# Substitutions in a nanobody against a Xanthomonas DUF6630 protein

The target is a DUF6630 domain-containing protein from an unclassified Xanthomonas.

Target sequence: MHTARDTWMSICDTLAPEDHGLRDDVALAIEAPSRYLQQFEDPLFERGIEEPHQVSPWLALVDGLISRGLCTEVDWKVDAADLAHALGELRPLAGMRDVLSPLAASQTRNEEALTLAARCLQVQSMALLHLDIDSDSYPLLVVPADRRDAVLRMAEALGEHAAAL

Starting nanobody, numbered sequentially like the target: EVQLVESGGGQVETGGSLRLSCQASGSLLSILYVAWFRQRPGKEREFVATINIGTGGTTYGSSVKGRFTISRDNAKSTVYLQMNSLKPEDTAVYYCYAVAEDSESWGQGTQVTVSS

Folding the sequences together gives this model.
């Protein structure tokens, strides 16, 4: 009974439950890529997306989450201090940014920093997810732990890759 | 890798108290956080309490705040969970969890049963 569009709307509702604008932007990317490209021309140009056939609902979701402070993109070669800062700016960590202070003080880098971040977040029942865009740039988001598996299942159902760190 | 051994579980009547212990292999000073989680029958594992070993800062789940206290004893490499005013809904397997810079560990769990 579920269409792919229904699953796209569900993942939007899960990640930004009171933000109908995100749903609308992702729906536009699915249904009218030429119009999506016109509306988001500048950020898409920065990604090298200039033609309607290059428009991706997954990237539309990522970009929409970034603009809302719900996702941050880091280089895979991130150090601990930069990672702690980037994650600390995310809305779900408002009021609990100090949960990442041991990460910020560590000498970890790259995958080790990402793993430590996820472990620190787990002590507050938060999960760190990677929304894979097949890039050296890693879109990251933080969700309550009880939403983790639903997000991963929806990404898989959409043929996209997300991973819990 | 840090090894964790929980103890102190058991059966207690409603309104009673128990103290759980989580003893870590090696020094607590190599550990960043110690947390307690619990898993009630048929439910997912849920957060109970955490202590930042470096700062001593503590955080509690809303269902236990005011009744449970997490603390540490560095000399014994042990973290405690003092559980007061216990209720039947506190019945669960309680797990200790530790985060170090390059590792994480779970204990095997200790059963707490609160009878009406």
């Amino acid at each position: 009974m579920h269409t792919a569009r229904d699953t796209w709307m569900s993942i939007c509702d899960t990640l930004a439950p009171e933000d109908h604008g995100l749903r609308d932007d992702v729906a536009l990317a699915i249904e009218a890529p030429s119009r999506y490209l016109q509306q988001f021309e500048d950020p898409l140009f920065e990604r090298g997306i200039e033609e309607p056939h290059q428009v991706s609902p997954w990237l539309a979701l990522v970009d929409g989450l970034i603009s809302r402070g719900l996702c941050t993109e880091v280089d895979w070669k991130v150090d601990a201090a930069d990672l702690a800062h980037a994650l600390g700016e995310l809305r779900p960590l408002a009021g609990m940014r100090d949960v990442l202070s041991p990460l910020a003080a560590s000498q970890t880098r790259n995958e080790e920093a990402l793993t430590l971040a996820a472990r620190c977040l787990q002590v507050q029942s938060m999960a760190l997810l990677h929304l894979d865009i097949d890039s050296d740039s890693y879109p990251l988001l933080v969700v309550p732990a009880d939403r983790r598996d639903a997000v991963l299942r929806m990404a898989e159902a959409l043929g996209e890759h997300a991973a819990a760190l | 890798e840090v090894q964790l051994v929980e103890s102190g579980g058991g059966q207690v009547e409603t309104g009673g108290s128990l103290r759980l212990s989580c003893q870590a292999s090696g020094s607590l000073l190599s550990i960043l956080y110690v947390a307690w989680f619990r898993q009630r029958p048929g439910k997912e594992r849920e957060f109970v309490a955490t202590i930042n070993i470096g700062t001593g800062g503590t955080t509690y789940g809303s269902s236990v705040k005011g009744r449970f206290t997490i603390s540490r004893d560095n000399a014994k490499s042990t973290v405690y969970l003092q559980m007061n005013s216990l209720k039947p809904e506190d019945t669960a397997v309680y797990y200790c969890y530790a985060v170090a810079e390059d590792s994480e560990s779970w204990g095997q769990g200790t059963q707490v049963t609160v009878s009406s």

All structures and binding effects here are computed predictions, not measurements.

## Candidate 1

Serine in place of the binder's Thr59 is predicted to bind far less well than the starting nanobody, our initial working design. This CDR2 threonine hydrogen-bonds to target Gln124 and rests against it. Serine keeps the hydroxyl, yet the complex can no longer be placed reliably, suggesting that threonine's methyl group helps seat the contact.

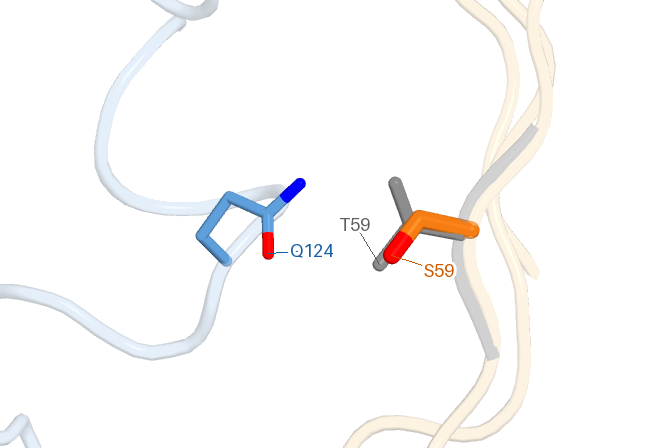
Serine in place of Thr59, overlaid on the earlier pose near target Gln124, with the old side chain gray, the new one orange and target residues blue. Here and below, any dashes link polar atoms that lie close in one sampled model; some don't hold up in repeat predictions, and the text doesn't count them.

## Candidate 2

Methionine in place of Tyr33, in CDR1, is predicted to be detrimental to binding. The tyrosine covers target Val99, Pro102, Cys120 and Val123, and hydrogen-bonds to the backbone of that Val99. With methionine the pose is uncertain; its flexible chain may fit this hydrophobic patch poorly.

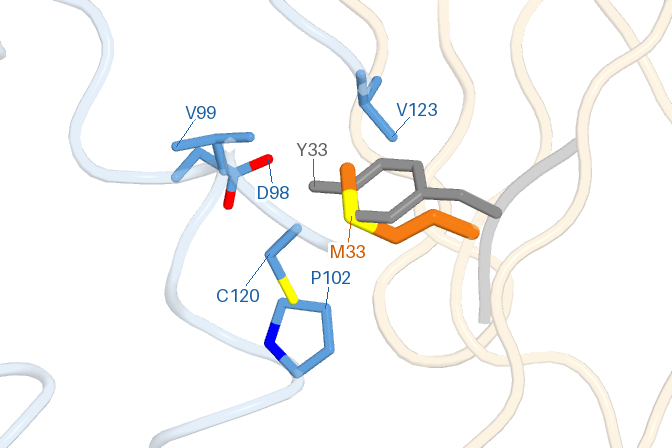
Methionine in place of Tyr33, with target Asp98, Val99, Pro102, Cys120 and Val123.

## Candidate 3

With tryptophan in place of Ala100, the modelled grip is much looser. This CDR3 alanine only grazes target Leu116, and the candidate has no dependable pose, so the contacts leave the loss unexplained.

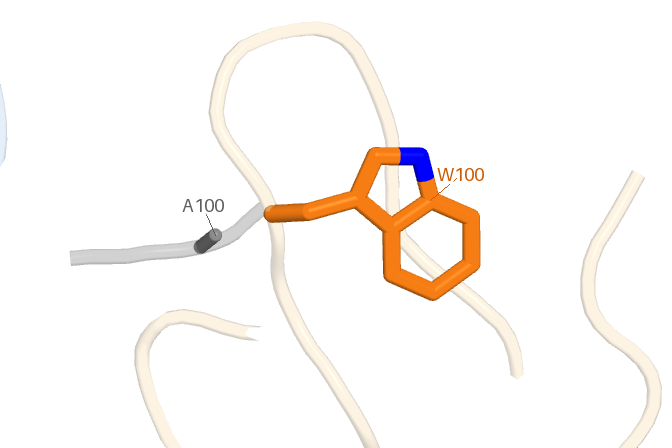
Tryptophan in place of Ala100, with no target residue near enough to draw.

## Candidate 4

The model says tryptophan in place of Tyr97 greatly weakens the interface. The tyrosine, at the base of CDR3, lies against target Gln122 and Val123. Tryptophan yields no settled arrangement, perhaps because its larger ring fits poorly there.

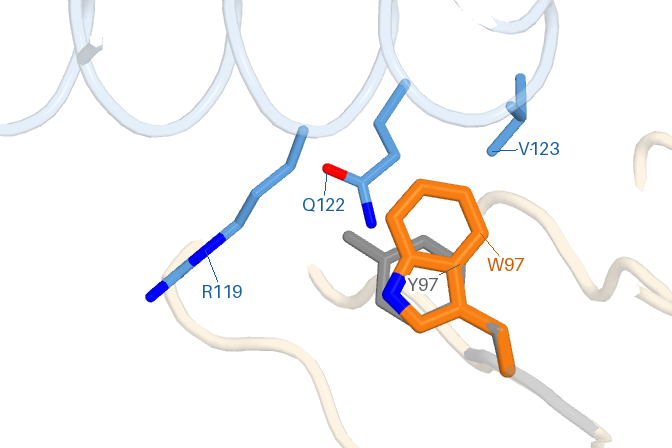
Tryptophan in place of Tyr97, overlaid on the earlier pose beside target Arg119, Gln122 and Val123.

## Candidate 5

Valine in place of Tyr97 renders the binder far less potent in prediction. The binding mode becomes uncertain. Valine is hydrophobic, but probably too short to cover target Gln122 and Val123 as the ring does.

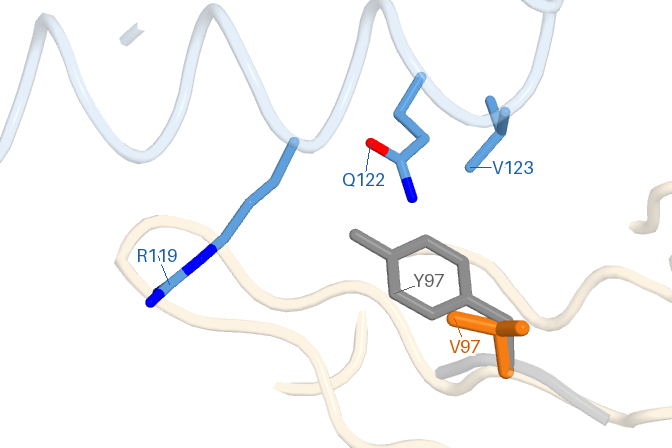
Valine in place of Tyr97, overlaid on the earlier pose beside target Arg119, Gln122 and Val123.

## Candidate 6

Aspartate in place of Glu101 makes the binder far inferior to the working design in predicted binding. The CDR3 glutamate leans on target Thr108, whereas the candidate cannot be positioned reliably. The charge is unchanged, so reach may be what matters.

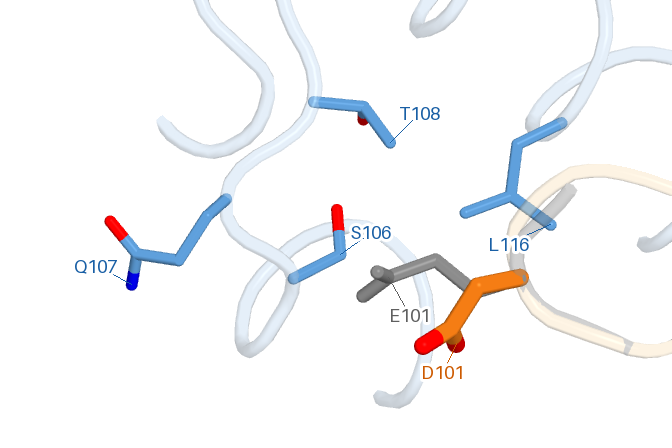
Aspartate in place of Glu101, overlaid on the earlier pose near target Ser106, Gln107, Thr108 and Leu116.

## Candidate 7

Glutamate in place of Asp102, in CDR3, is predicted to be highly detrimental to binding. The aspartate just brushes target Arg119, and lengthening it leaves the pose in doubt. So faint a contact does not explain the loss.

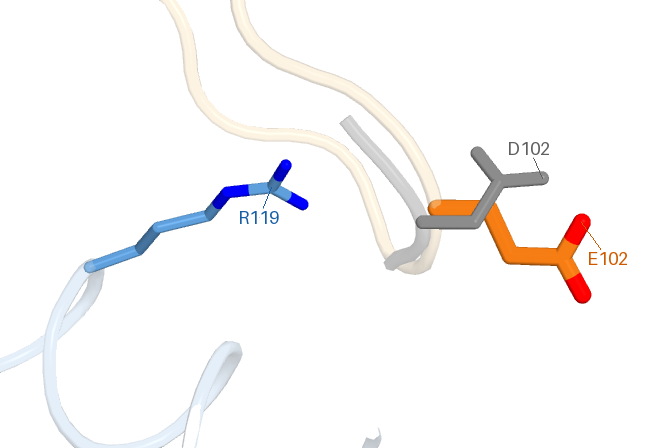
Glutamate in place of Asp102, with target Arg119.

## Candidate 8

With tyrosine in place of Ala35 and glutamine in place of Thr50, the computed grip is much looser. Ala35 in CDR1 sits against target Val123, while Thr50 in CDR2 skims target Val123 and Gln124. No credible pose emerges. Crowding is plausible, but neither substitution can be blamed individually.

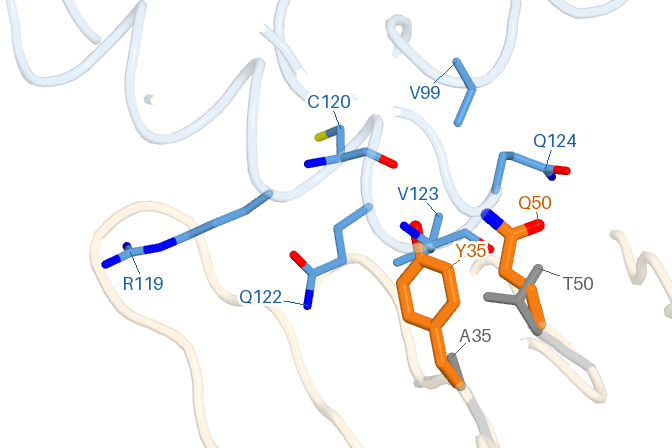
Tyrosine in place of Ala35 and glutamine in place of Thr50, overlaid on the earlier pose around target Val123 and Gln124.

## Candidate 9

The model says asparagine in place of Tyr97 severely weakens the interface. The pose is again unresolved. With larger, smaller and polar replacements all faring badly, target Gln122 and Val123 seem to favor tyrosine's particular shape.

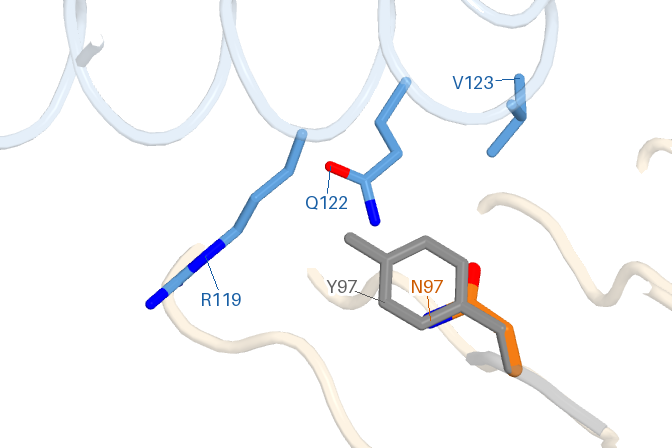
Asparagine in place of Tyr97, overlaid on the earlier pose beside target Arg119, Gln122 and Val123.

## Candidate 10

Serine in place of Thr50 renders the binder more potent in prediction. Both residues only skim target Val123 and Gln124, but the binder's Glu101 now hydrogen-bonds to the backbone of target Gln107. Removing a methyl group may let the nanobody settle differently. This becomes the working design.

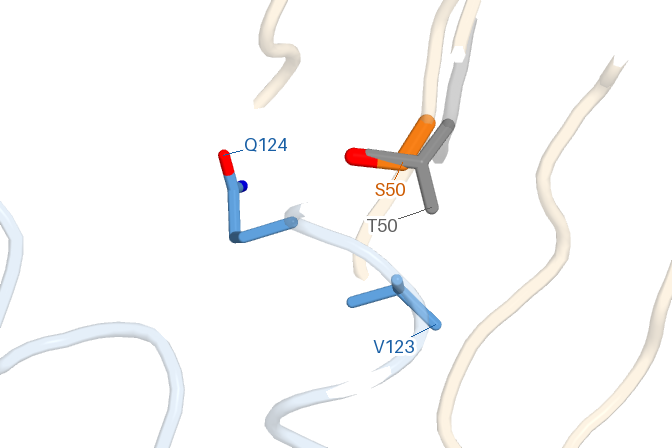
Serine in place of Thr50, with target Val123 and Gln124.

## Candidate 11

Leucine in place of Tyr33, together with aspartate in place of Glu104, makes the binder superior to the working design in predicted binding. Leucine keeps contact with target Pro102, Cys120 and Val123, but gives up target Val99 and tyrosine's hydrogen bonds to the backbone there and at target Asp98. In CDR3, Asp104 still lies against target Arg119 and adds a salt bridge to it.

Elsewhere, the binder's Phe47 meets target Gln124, Ser50 hydrogen-bonds to that glutamine, and Asn52 bonds to the backbone of target Asp98, while Glu101 leaves target Ser106. The new polar contacts may outweigh the losses, though the credit cannot be divided. Both substitutions are carried forward.

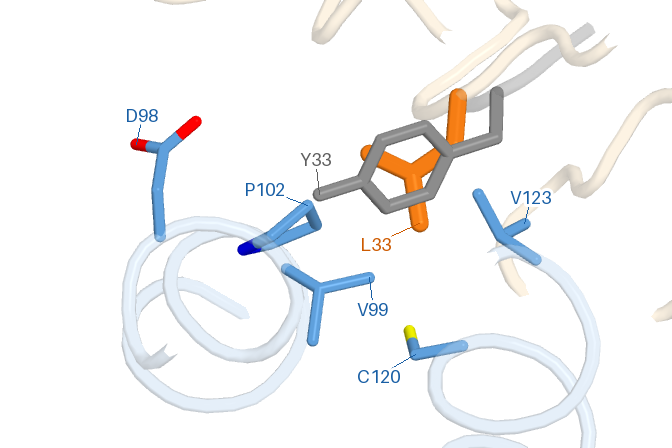
Leucine in place of Tyr33, with target Asp98, Val99, Pro102, Cys120 and Val123.

## Candidate 12

Applied to this updated binder, tryptophan in place of Ala100 is predicted to be highly beneficial for binding. Like alanine, it only grazes target Leu116. However, the binder's Leu33 gains target Val99 and Glu101 regains target Ser106, while Phe37 loses target Val123 and Asp102 loses a backbone hydrogen bond to target Arg119.

The effect seems indirect, perhaps through the shape of CDR3. The same substitution fared badly in candidate 3, so its value depends on the surrounding sequence. Trp100 joins the working design.

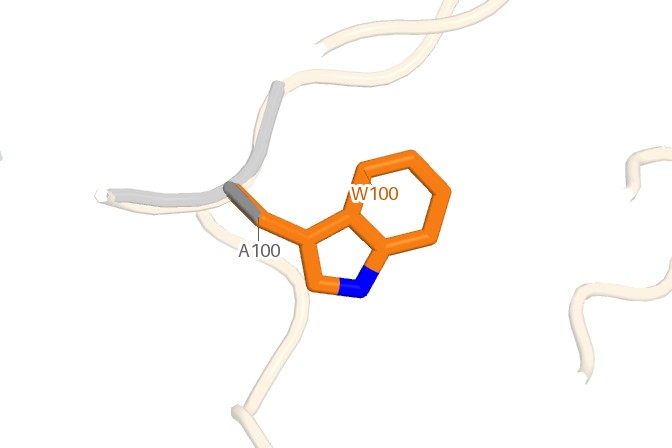
Tryptophan in place of Ala100, with no target residue within drawing range.

## Candidate 13

With valine in place of Ser50 and isoleucine in place of Asn52, the modelled grip is far looser. These CDR2 residues trade hydrogen bonds to target Gln124, Asp98 and Ser101 for nonpolar contacts with target Val123 and Pro102. The binder's Leu32 gains target Leu116, but Thr55 loses its bond to target Asp98, and Leu33 slips off target Val99 and Pro102. Hydrophobic contact apparently cannot replace this polar network, though the substitutions' separate effects are unknown.

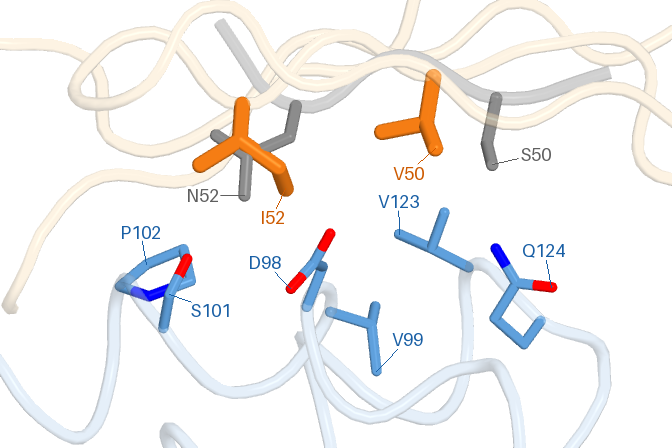
Valine in place of Ser50 and isoleucine in place of Asn52, with target Asp98, Ser101, Pro102, Val123 and Gln124.

## Candidate 14

The model says tyrosine in place of Trp100 greatly weakens the interface. Either ring just brushes target Leu116, but much of candidate 12's rearrangement reverses: the binder's Leu33 loses target Val99, while Phe37 and Asp102 recover their contacts. An aromatic ring alone seems insufficient.

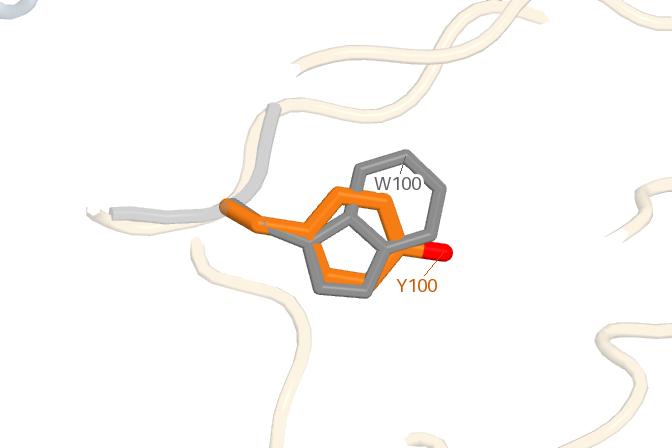
Tyrosine in place of Trp100, with no target residue near enough to draw.

## Candidate 15

Glutamine in place of Thr55 renders the binder much less potent in prediction. The CDR2 threonine hydrogen-bonds to target Asp98. Glutamine can also donate a hydrogen bond, but gives no trustworthy pose, perhaps because it is too long and flexible.

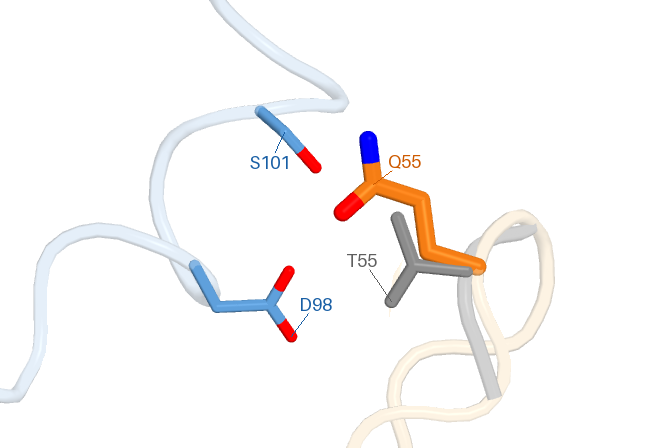
Glutamine in place of Thr55, overlaid on the earlier pose near target Asp98 and Ser101.

## Candidate 16

Tyrosine in place of Leu32, in CDR1, makes the binder far inferior to the working design in predicted binding. The ring keeps leucine's contact with target Pro102 and adds target Leu116. The binder's Phe37 and Asp102 regain target Val123 and Arg119 respectively, but Glu101 loses target Gln107 and Thr108. The extra bulk may displace CDR3 from that target loop.

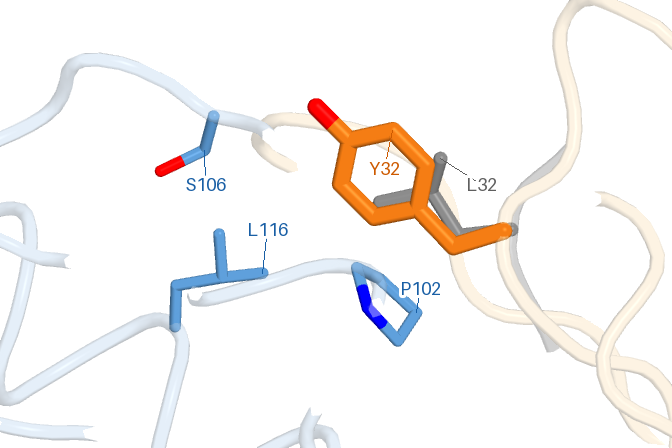
Tyrosine in place of Leu32, with target Pro102, Ser106 and Leu116.

## Candidate 17

Aspartate in place of the binder's Val99 is predicted to be very detrimental to binding. This CDR3 valine rests against target Arg119. Although aspartate offers a complementary charge, the pose becomes unreliable, suggesting that this spot needs nonpolar contact.

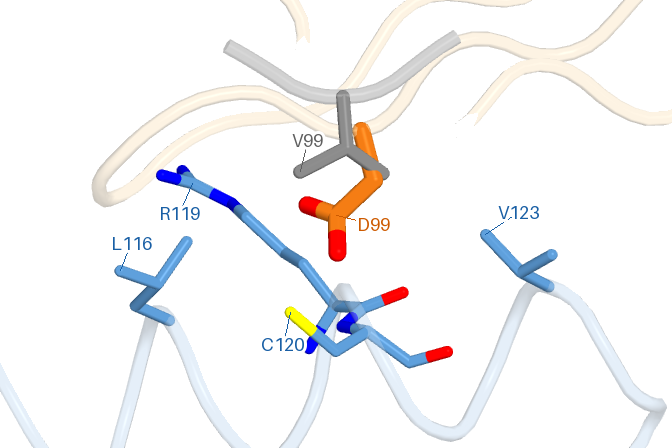
Aspartate in place of binder Val99, overlaid on the earlier pose near target Leu116, Arg119, Cys120 and Val123.

## Candidate 18

With serine in place of Asn52, the computed grip is much looser. Asparagine hydrogen-bonds to target Ser101 and to both the side chain and backbone of target Asp98. Serine leaves the pose undetermined; its short hydroxyl arm probably cannot span those partners.

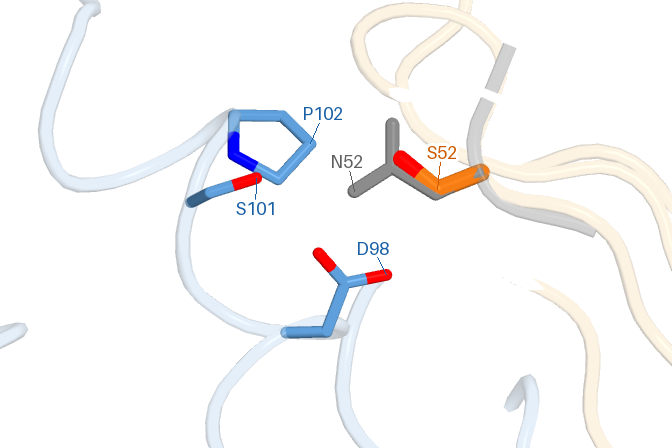
Serine in place of Asn52, overlaid on the earlier pose near target Asp98, Ser101 and Pro102.

## What the predictions favor

Candidate 12 is the best design, carrying Leu33, Ser50, Trp100 and Asp104. It has a confidently modelled interface and is predicted to bind far better than the starting nanobody.

Final sequence: EVQLVESGGGQVETGGSLRLSCQASGSLLSILLVAWFRQRPGKEREFVASINIGTGGTTYGSSVKGRFTISRDNAKSTVYLQMNSLKPEDTAVYYCYAVWEDSDSWGQGTQVTVSS

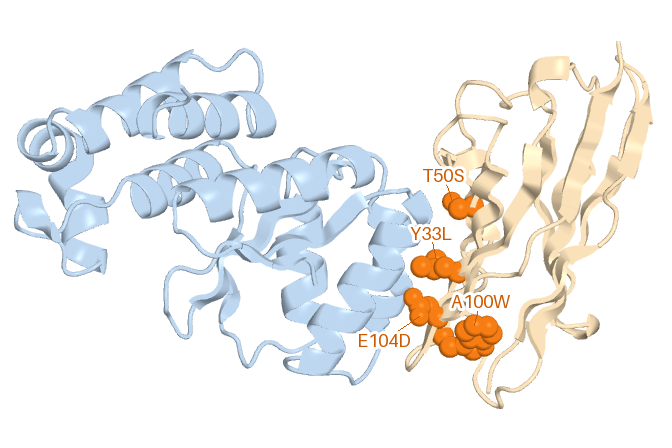
The final complex, with the target pale blue, the binder pale orange and side chains that differ from the start as orange spheres.

The predictions favor close nonpolar cover for target Val99, Pro102, Cys120 and Val123, supplied by the binder's Leu32, Leu33, Ala35, Phe47 and Tyr97. Tyr97 and framework Trp106 also lie against target Gln122.

Around that patch, they favor compact hydrogen-bonding side chains: the binder's Asn52 and Thr55 for target Asp98, and Ser50 and Thr59 for target Gln124. Target Arg119 suits nonpolar contact from binder Val99 alongside the charge of Asp104, while the target's Ser106–Thr108 loop suits the longer Glu101. Tryptophan at binder position 100 helps, apparently indirectly, once Leu33, Ser50 and Asp104 are present.

The changes to avoid in the binder are replacing Tyr97, enlarging Leu32 or the pair at 35 and 50, charging position 99, making both 50 and 52 hydrophobic, and altering side-chain size at 52, 55, 59, 101 or 102.